Side-chain changes in a minibinder against Q56419

The target was the protein with UniProt accession Q56419, or possibly one domain of it, with this sequence: MEGRTLEEVQEEVFKRHGVLVPKKELEDLAKALEEAGLLLTEKVEARLKEEEEKLKRERPMRLAGLSYPEGEREARAFLEAFRASYPGEGEEARVLLMPHLEPSRVPEVYGAALAALEKTPPPERIYLVGVAHRPLKEKAAALPVPFQTPFGPALPDLPALQALDALLPFELFNTPLAFREEHSLELPLFFLKGRFPEARVLPLLVARRSPELGEALKVVLRDFPGLLVLAVDLSHVGPRFGDTPLTRTLAEEARRRDLGFLERLAEGEPEAALAFLGANPTRIDGVEVVASLLPLLRERKGKVLAHRLDLEAPTLSAVGAGTLVL

Its site combined a helical region near the amino terminus, rich in leucine and valine, with several loops bearing arginine and proline. The starting design was a four-helix minibinder of 104 residues: SMEEKIRELAEKLAKLAQELAELAAQGEDPEELEKKMEEFIRVVLELYELTKEMNNPEAEYWLEMTIELVWEFLDAFREGNVEDAVELLMYIAEAAEMLAEALS

Modelled complex:
């Protein structure tokens, strides 16, 4: 029952992954927690309760001034610069797969999404499906409130959201706090709202595969037509993601894996795309979203517009990003 | 079995995360906080070492969530955001409980 010491485990993990959590950092953290004092838990709980109540009314911008400009004029110039970073033409999308990675890291991938939106008739609504980065109470969630953007509020499509909730075996509006800092919705929404200022939005998060969500969305989309956006990243490789340090060989494998996945989706074969990944040890961020939405992806053919495997030299890690139209 | 070992480590991690949040809130014993923090990181690293061989998609999801939350927790500390660090301990406890449940 007695396990290895911290030092013993740390040595083994370092040999395999090159990851180390220095004991000095643990000492500094313990000291900082001590200095915070006796009421910290009550203070945190009170703050979370207050923020949850605010999220029942609106979702404020969290990344303005960090990932995109806060002012509307500057934000429009930002969109134009991103479109210019992709020299190609887009194609009309009924389904758009786009990244949620920091925009400055993959500008031409977001530019390809903008090119697709240029070819897409303005939709009445956008089904924006991101990846939950906090625990959800259920497999998926939505937040039926305005999301603030530099282009004005993105208004929720309440009738479509209510129809979706009614078809699910769980309450759709279940974890407001999970949306508070969720960049997989906020970053794509900036680009979508900038291009389609009149579209309403269904802001959705997937935590775990939910076949029920895909079946329900197929029904809702019949009655409430719109643009479906999968806001997902692709391969996650390297120590930041629990993997070995990135090598040139591993990077090439990750790139081939991303493209093979996207190409199978583009052939209208989402089950084949998932099977292509198989028991593959390399993570793909959007697998849970694709696996949930199979009924909406089957037999829908399209085109891969862009891909980049973005390298993080300091962490010896990488993240794949792509743009796919169906 | 390997899944049983991972489940036991996940249950231990959830308890440690809750205890760290409680000790931080009380602010009483720096030596006890340091010991709990060391044990917390040790258990995280043991889970990290074992999980590449897991063939359970739901458990893999919760483990990945747990690892990412731990990195965010360390980042919050490095930025001096102690309130955020305590909040992240609460999320880590929840994710680790879900990992243990996925393996039950």
């Amino acid at each position: 029952m007695e396990g290895r010491t911290l030092e013993e485990v740390q040595e083994e993990v370092f040999k395999r992954h090159g990851v180390l959590v220095p004991k000095k950092e643990l000492e500094d953290l313990a000291k900082a927690l001590e200095e915070a004092g006796l009421l910290l838990t009550e203070k945190v709980e009170a703050r979370l309760k207050e923020e949850e109540e605010k999220l029942k009314r609106e979702r404020p911008m969290r990344l303005a001034g960090l990932s995109y400009p806060e002012g509307e004029r500057e934000a429009r110039a930002f969109l134009e610069a991103f479109r210019a970073s992709y020299p190609g033409e887009g194609e009309e999308a009924r389904v758009l797969l786009m990244p949620h990675l920091e925009p400055s890291r993959v500008p031409e991938v977001y530019g390809a999404a903008l090119a697709a939106l240029e070819k897409t008739p303005p939709p009445e609504r956008i089904y924006l499906v991101g990846v939950a980065h906090r625990p959800l109470k259920e497999k998926a969630a939505a937040l039926p409130v305005p999301f603030q953007t530099p282009f004005g509020p993105a208004l929720p499509d309440l009738p479509a959201l209510q129809a979706l909730d009614a078809l699910l075996p769980f309450e759709l509006f279940n974890t407001p706090l999970a949306f508070r800092e969720e960049h997989s919705l906020e970053l794509p929404l900036f680009f979508l709202k900038g291009r389609f200022p009149e579209a309403r939005v269904l802001p959705l998060l997937v935590a775990r595969r939910s076949p029920e969500l895909g079946e329900a969305l197929k029904v809702v989309l019949r009655d409430f037509p719109g643009l479906l956006v999968l806001a997902v990243d692709l391969s996650h490789v390297g120590p930041r993601f629990g993997d070995t340090p990135l090598t040139r060989t591993l990077a090439e494998e990750a790139r081939r894996r991303d493209l093979g996945f996207l190409e199978r989706l583009a052939e209208g074969e989402p089950e084949a795309a998932l099977a292509f990944l198989g028991a593959n040890p390399t993570r793909i961020d959007g697998v849970e979203v694709v696996a949930s939405l199979l009924p909406l992806l089957r037999e829908r053919k399209g085109k891969v517009l862009a891909h980049r495997l973005d390298l993080e030299a300091p962490t010896l890690s990488a993240v794949g990003a792509g743009t796919l139209v169906l | 079995s390997m899944e049983e070992k991972i489940r036991e480590l996940a249950e231990k991690l959830a308890k440690l995360a809750q205890e760290l949040a409680e000790l931080a809130a009380q602010g009483e014993d720096p030596e006890e906080l340091e010991k709990k923090m060391e044990e917390f990181i040790r258990v995280v690293l043991e889970l990290y070492e074992l999980t590449k061989e897991m063939n359970n998609p739901e458990a893999e999801y919760w483990l990945e969530m747990t690892i990412e939350l731990v990195w965010e927790f360390l980042d919050a500390f490095r930025e001096g955001n102690v309130e955020d660090a305590v909040e992240l301990l609460m999320y880590i406890a929840e994710a680790a409980e879900m990992l243990a449940e996925a393996l039950s």

Each variant was made from the incumbent, the best design up to that point, and compared with it. All structures and effects described here were predicted by modelling, and none was tested by experiment.

The first variant changed binder threonine 51 to aspartate and lysine 52 to arginine. Computed binding stayed about level, and the starting design remained the incumbent. Arg52 preserved the lysine's salt bridge to target Asp243, while adding a hydrogen bond to the backbone of target Gly242 and contact with Pro281. Asp51 only grazed the target. Either positive side chain thus seemed adequate opposite the target's aspartate.

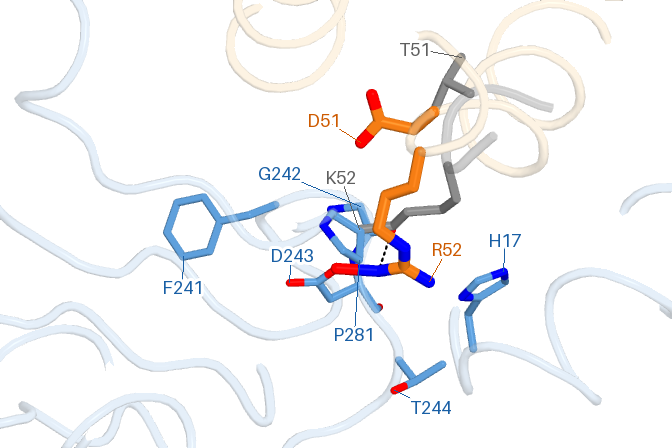
Threonine 51 to aspartate and lysine 52 to arginine, with old side chains in gray, new ones in orange, and target residues including Gly242, Asp243 and Pro281 in blue. Here and below, any dashes link polar atoms that lie close in one sampled model; a bond that most other predictions lack is treated as absent in the text.

Mutating methionine 54 to glutamate, leucine 88 to glutamate and methionine 98 to phenylalanine sent computed binding sharply down, and the variant was discarded. Glu88 formed a salt bridge with target Arg134 and Phe98 rested on target Pro135, while position 54 still had no lasting partner. However, the binder shifted, and its second helix lost contacts with target Val21, Lys23 and Glu34. That disruption may have outweighed the local gains, although no single mutation could be blamed.

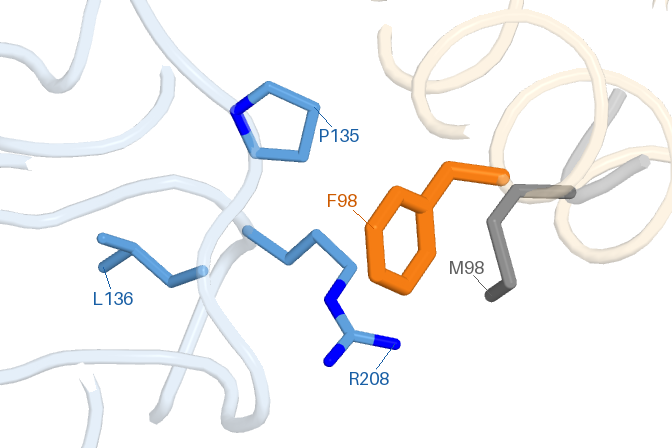
Methionine 98 to phenylalanine, beside target Pro135, Leu136 and Arg208.

Isoleucine 41 to valine, tried alone, left predicted affinity essentially unchanged and was not kept. Although smaller by one carbon, the valine still reached from the second helix to target Val21 and Leu26, suggesting that this hydrophobic patch accepted either branched side chain.

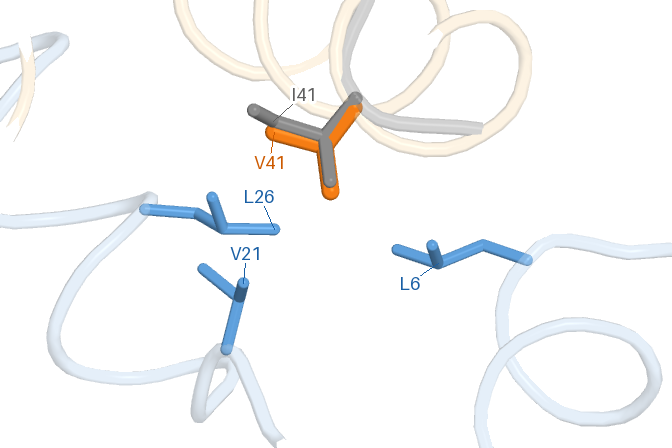
Isoleucine 41 to valine, among target Leu6, Val21 and Leu26.

The next variant combined glutamine 26 to aspartate, leucine 33 to isoleucine and methionine 98 to arginine. Predicted affinity was higher, and it became the incumbent. Where the binder's leucine had lain against target Glu34, the isoleucine also met target Ala30 and Leu33, plausibly covering more nonpolar surface. Arg98, on the fourth helix, hydrogen-bonded to the backbone of target Leu136, which the methionine side chain could not do. Asp26 merely brushed target Leu38. The gain belonged to the three mutations as a group.

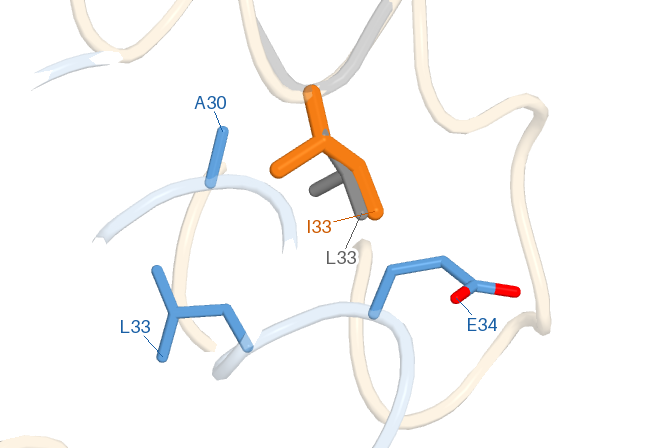
Binder leucine 33 to isoleucine, facing target Ala30, Leu33 and Glu34.

Alanine 25 to glycine, paired with serine 104 to aspartate, made little difference to computed binding, so the incumbent stood. At position 25, in the first helix, both residues made only glancing contact with target Gly37, Leu38 and Thr41. The binder's terminal residue had no steady partner in either form.

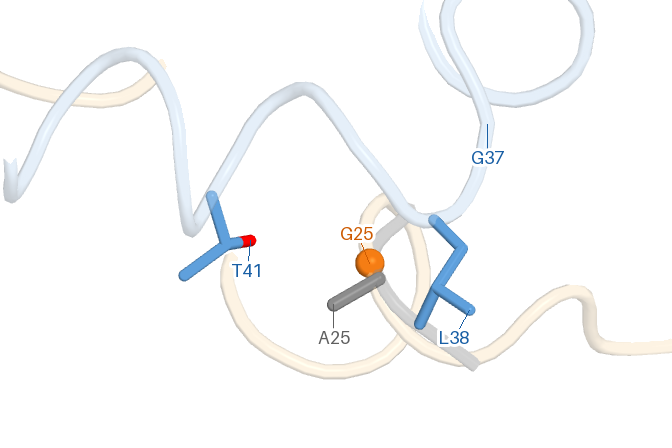
Alanine 25 to glycine, near target Gly37, Leu38 and Thr41.

When alanine 25 to glycine came with glutamate 60 to aspartate, predicted affinity was again similar, and neither mutation was retained. Gly25 now formed a main-chain hydrogen bond with target Leu38, and Asp60 lightly touched target Arg283. Contacts from the second helix to target Val9 and Ala30 disappeared, perhaps offsetting the new bond.

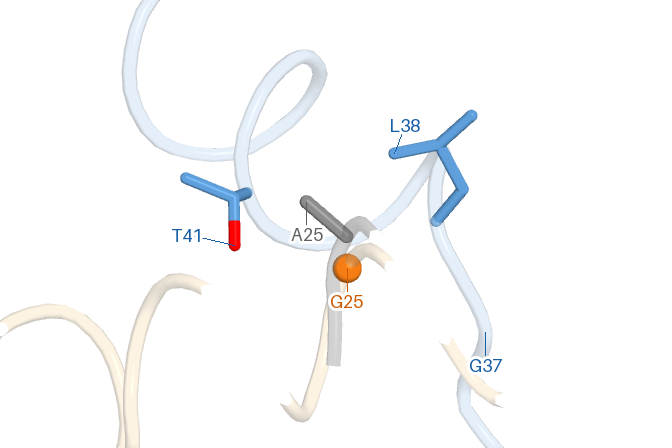
Alanine 25 to glycine, shown with target Gly37, Leu38 and Thr41.

With methionine 37 to leucine and glutamate 64 to glutamine, computed binding went up, and both mutations passed into the incumbent. Met37 had contacted target Leu29, whereas the branched leucine nestled among target Leu26, Leu29 and Ala30, apparently a closer fit to that nonpolar helical face. Glu64, on the third helix, had lacked a steady partner in the preceding incumbent. The glutamine amide, which can donate hydrogen bonds, bonded to the backbone of target Phe241. Either mutation, or both, could have supplied the gain.

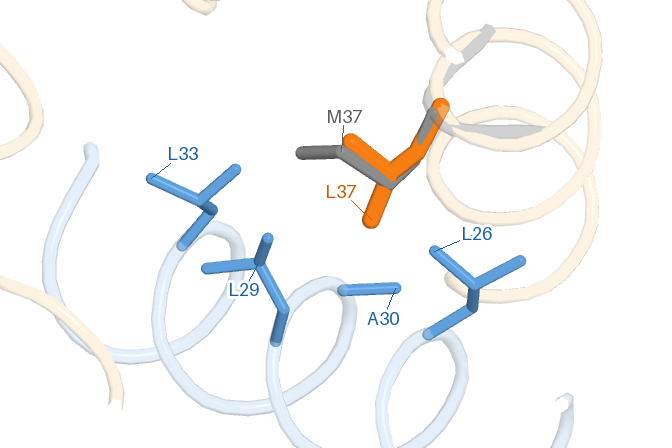
Methionine 37 to leucine, against target Leu26, Leu29, Ala30 and Leu33.

Alanine 25 to glycine was then tried by itself. Computed binding held steady, and the incumbent was unchanged. Removing the methyl group reduced packing against target Leu38 to a light touch, while binder Leu23 picked up contacts with target Leu38 and Leu40. The methyl group therefore appeared dispensable.

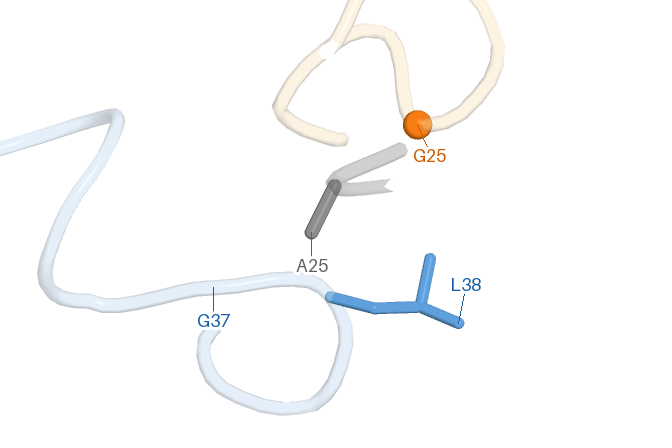
Alanine 25 to glycine, next to target Gly37 and Leu38.

Combining alanine 25 to glycine with asparagine 55 to aspartate gave much the same predicted affinity, and the pair was set aside. Gly25 skimmed the target from Gly37 to Thr41 in place of the alanine's firmer contact with Leu38. Loop position 55 engaged nothing consistently, so its new charge had no evident partner.

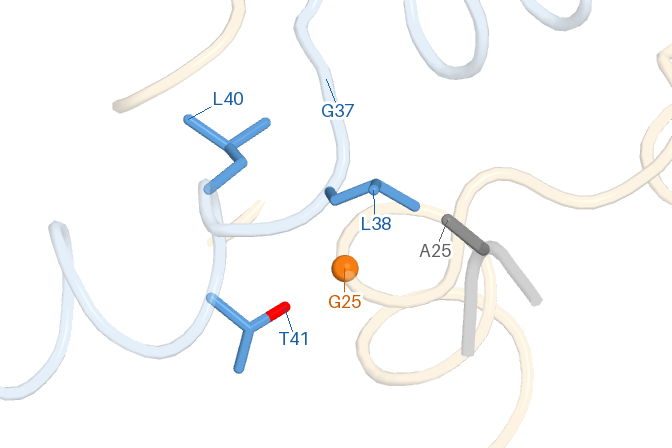
Alanine 25 to glycine near target Gly37, Leu38, Leu40 and Thr41, with the old binder laid onto the new pose.

Threonine 51 to aspartate, this time alone, moved computed binding neither clearly up nor down and was not adopted. Neither residue held a stable contact with the target, consistent with the marginal role of this loop position in the first variant.

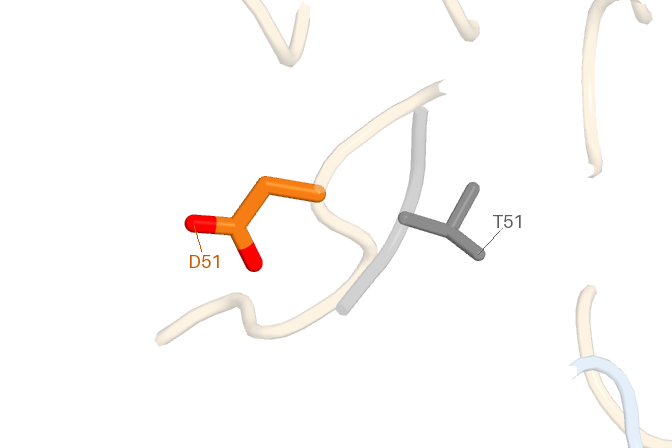
Threonine 51 to aspartate, with the old binder laid onto the new pose and no target residue near enough to draw.

After isoleucine 67 to glutamine and methionine 90 to tryptophan, predicted affinity was comparable to that of the incumbent, which stayed in place. The large indole on the fourth helix kept the methionine's contacts with target Val44 and Glu45 and extended to Thr41 and Leu48. Meanwhile, Gln67 gave up the isoleucine's packing against target Gly242, and the second helix exchanged several contacts. Gains and losses may have cancelled, but the tryptophan's own effect was not isolated.

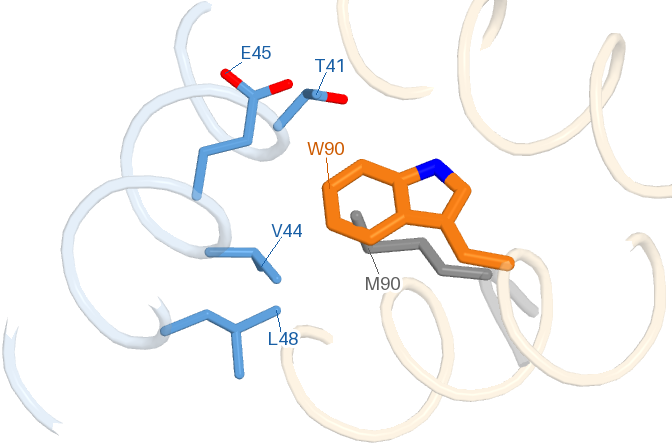
Methionine 90 to tryptophan, alongside target Thr41, Val44, Glu45 and Leu48.

Another variant joined alanine 25 to glycine with valine 44 to phenylalanine and leucine 74 to methionine. Computed binding went up, and all three were carried forward. Gly25 traded the alanine's packing on target Leu38 for hydrogen bonds from its backbone to target Leu39 and Thr41, possibly because glycine allowed a closer approach. Binder Phe44 made no steady target contact, and Met74 only brushed target Val21 and Glu25. Since the glycine alone had been neutral, the gain probably required at least one of its companions, although their contacts did not reveal why.

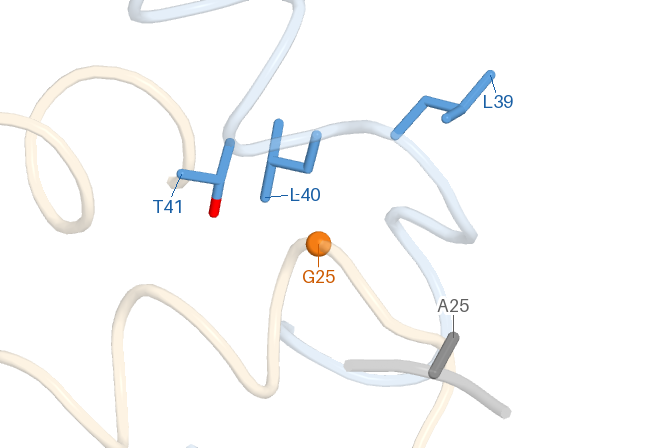
Alanine 25 to glycine beside target Leu39, Leu40 and Thr41, with the old binder laid onto the new pose.

Methionine 54 to lysine and tyrosine 61 to histidine produced no appreciable change in predicted affinity and were dropped. Like the tyrosine, His61 lay against target Ala207 and Arg208, and it added a hydrogen bond to the backbone of the former. Lys54 just reached target Gly278 and Ala279. Either flat ring seemed able to serve on this part of the third helix.

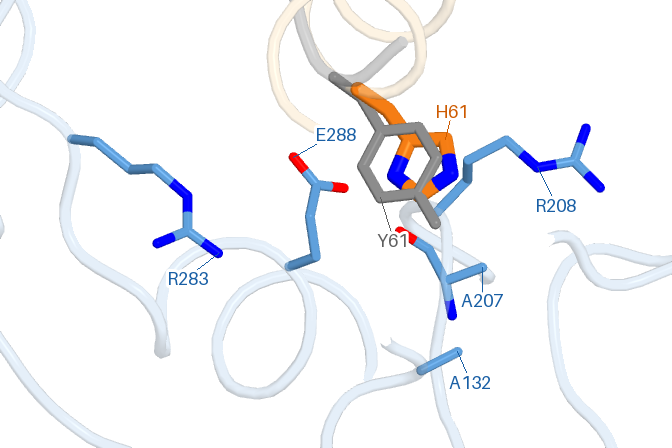
Tyrosine 61 to histidine, with target residues including Ala132, Ala207 and Arg208.

Isoleucine 33 to leucine, glutamate 34 to lysine and arginine 42 to lysine together left computed binding about where it was, and the incumbent was retained. The restored leucine contacted target Leu33 and Glu34 rather than Ala30 and Leu33. Lys34 removed a likely repulsion from target Glu27 but sacrificed a salt bridge to target Lys23, possibly an even exchange. Lys42 reproduced the arginine's hydrogen bond to the backbone of target Arg4 and its packing on Thr5 and Leu6.

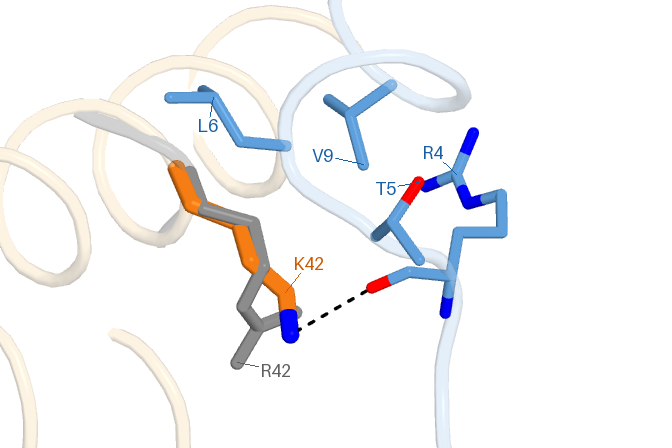
Arginine 42 to lysine, near target Arg4, Thr5, Leu6 and Val9.

The best design overall was therefore the twelfth variant, whose predicted affinity was far higher than that of the start. It carried Gly25, Asp26, Ile33, Leu37, Phe44, Gln64, Met74 and Arg98, giving this sequence: SMEEKIRELAEKLAKLAQELAELAGDGEDPEEIEKKLEEFIRVFLELYELTKEMNNPEAEYWLQMTIELVWEFMDAFREGNVEDAVELLMYIAEAAERLAEALS

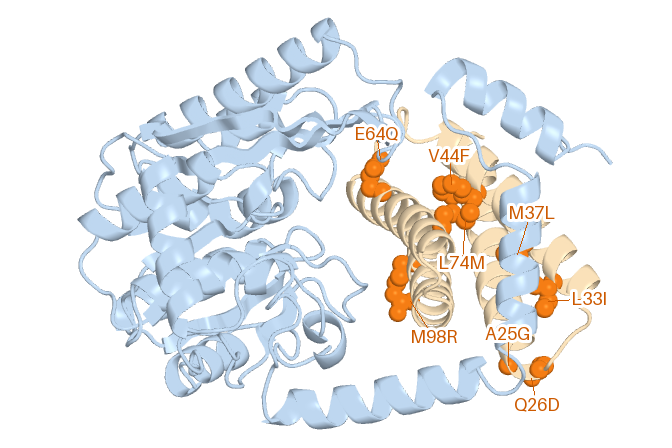
The final complex, with the target in pale blue, the binder in pale orange, and side chains that differ from the start as orange spheres.

Taken together, the predictions favored an aliphatic face on the binder's second helix, with Ile33, Leu37, Ile41 and Leu45 against the target's amino-terminal helices. Valine was tolerated at position 41, as was leucine at 33 in combination. Binder Tyr48, Tyr61, Trp62, Trp71 and Tyr91 supplied aromatic surfaces for the target's loops, and Phe73 and Phe77 covered target Leu29. Acidic binder residues at 49, 58, 72, 75, 83 and 87 paired with target arginines, while a basic residue at 52 met target Asp243. Most of these aromatic and charged positions were never varied, so their importance was inferred from the modelled contacts alone.

Around that core, the predictions favored combinations that included hydrogen-bond donors at binder positions 64 and 98, and glycine at 25 only when accompanied by Phe44 and Met74. They offered no reward for new charges at loosely engaged positions such as 51, 55 and 104. They weighed most heavily against Glu54, Glu88 and Phe98 together, a combination that added local contacts but shifted the binder and loosened the modelled fit of its second helix.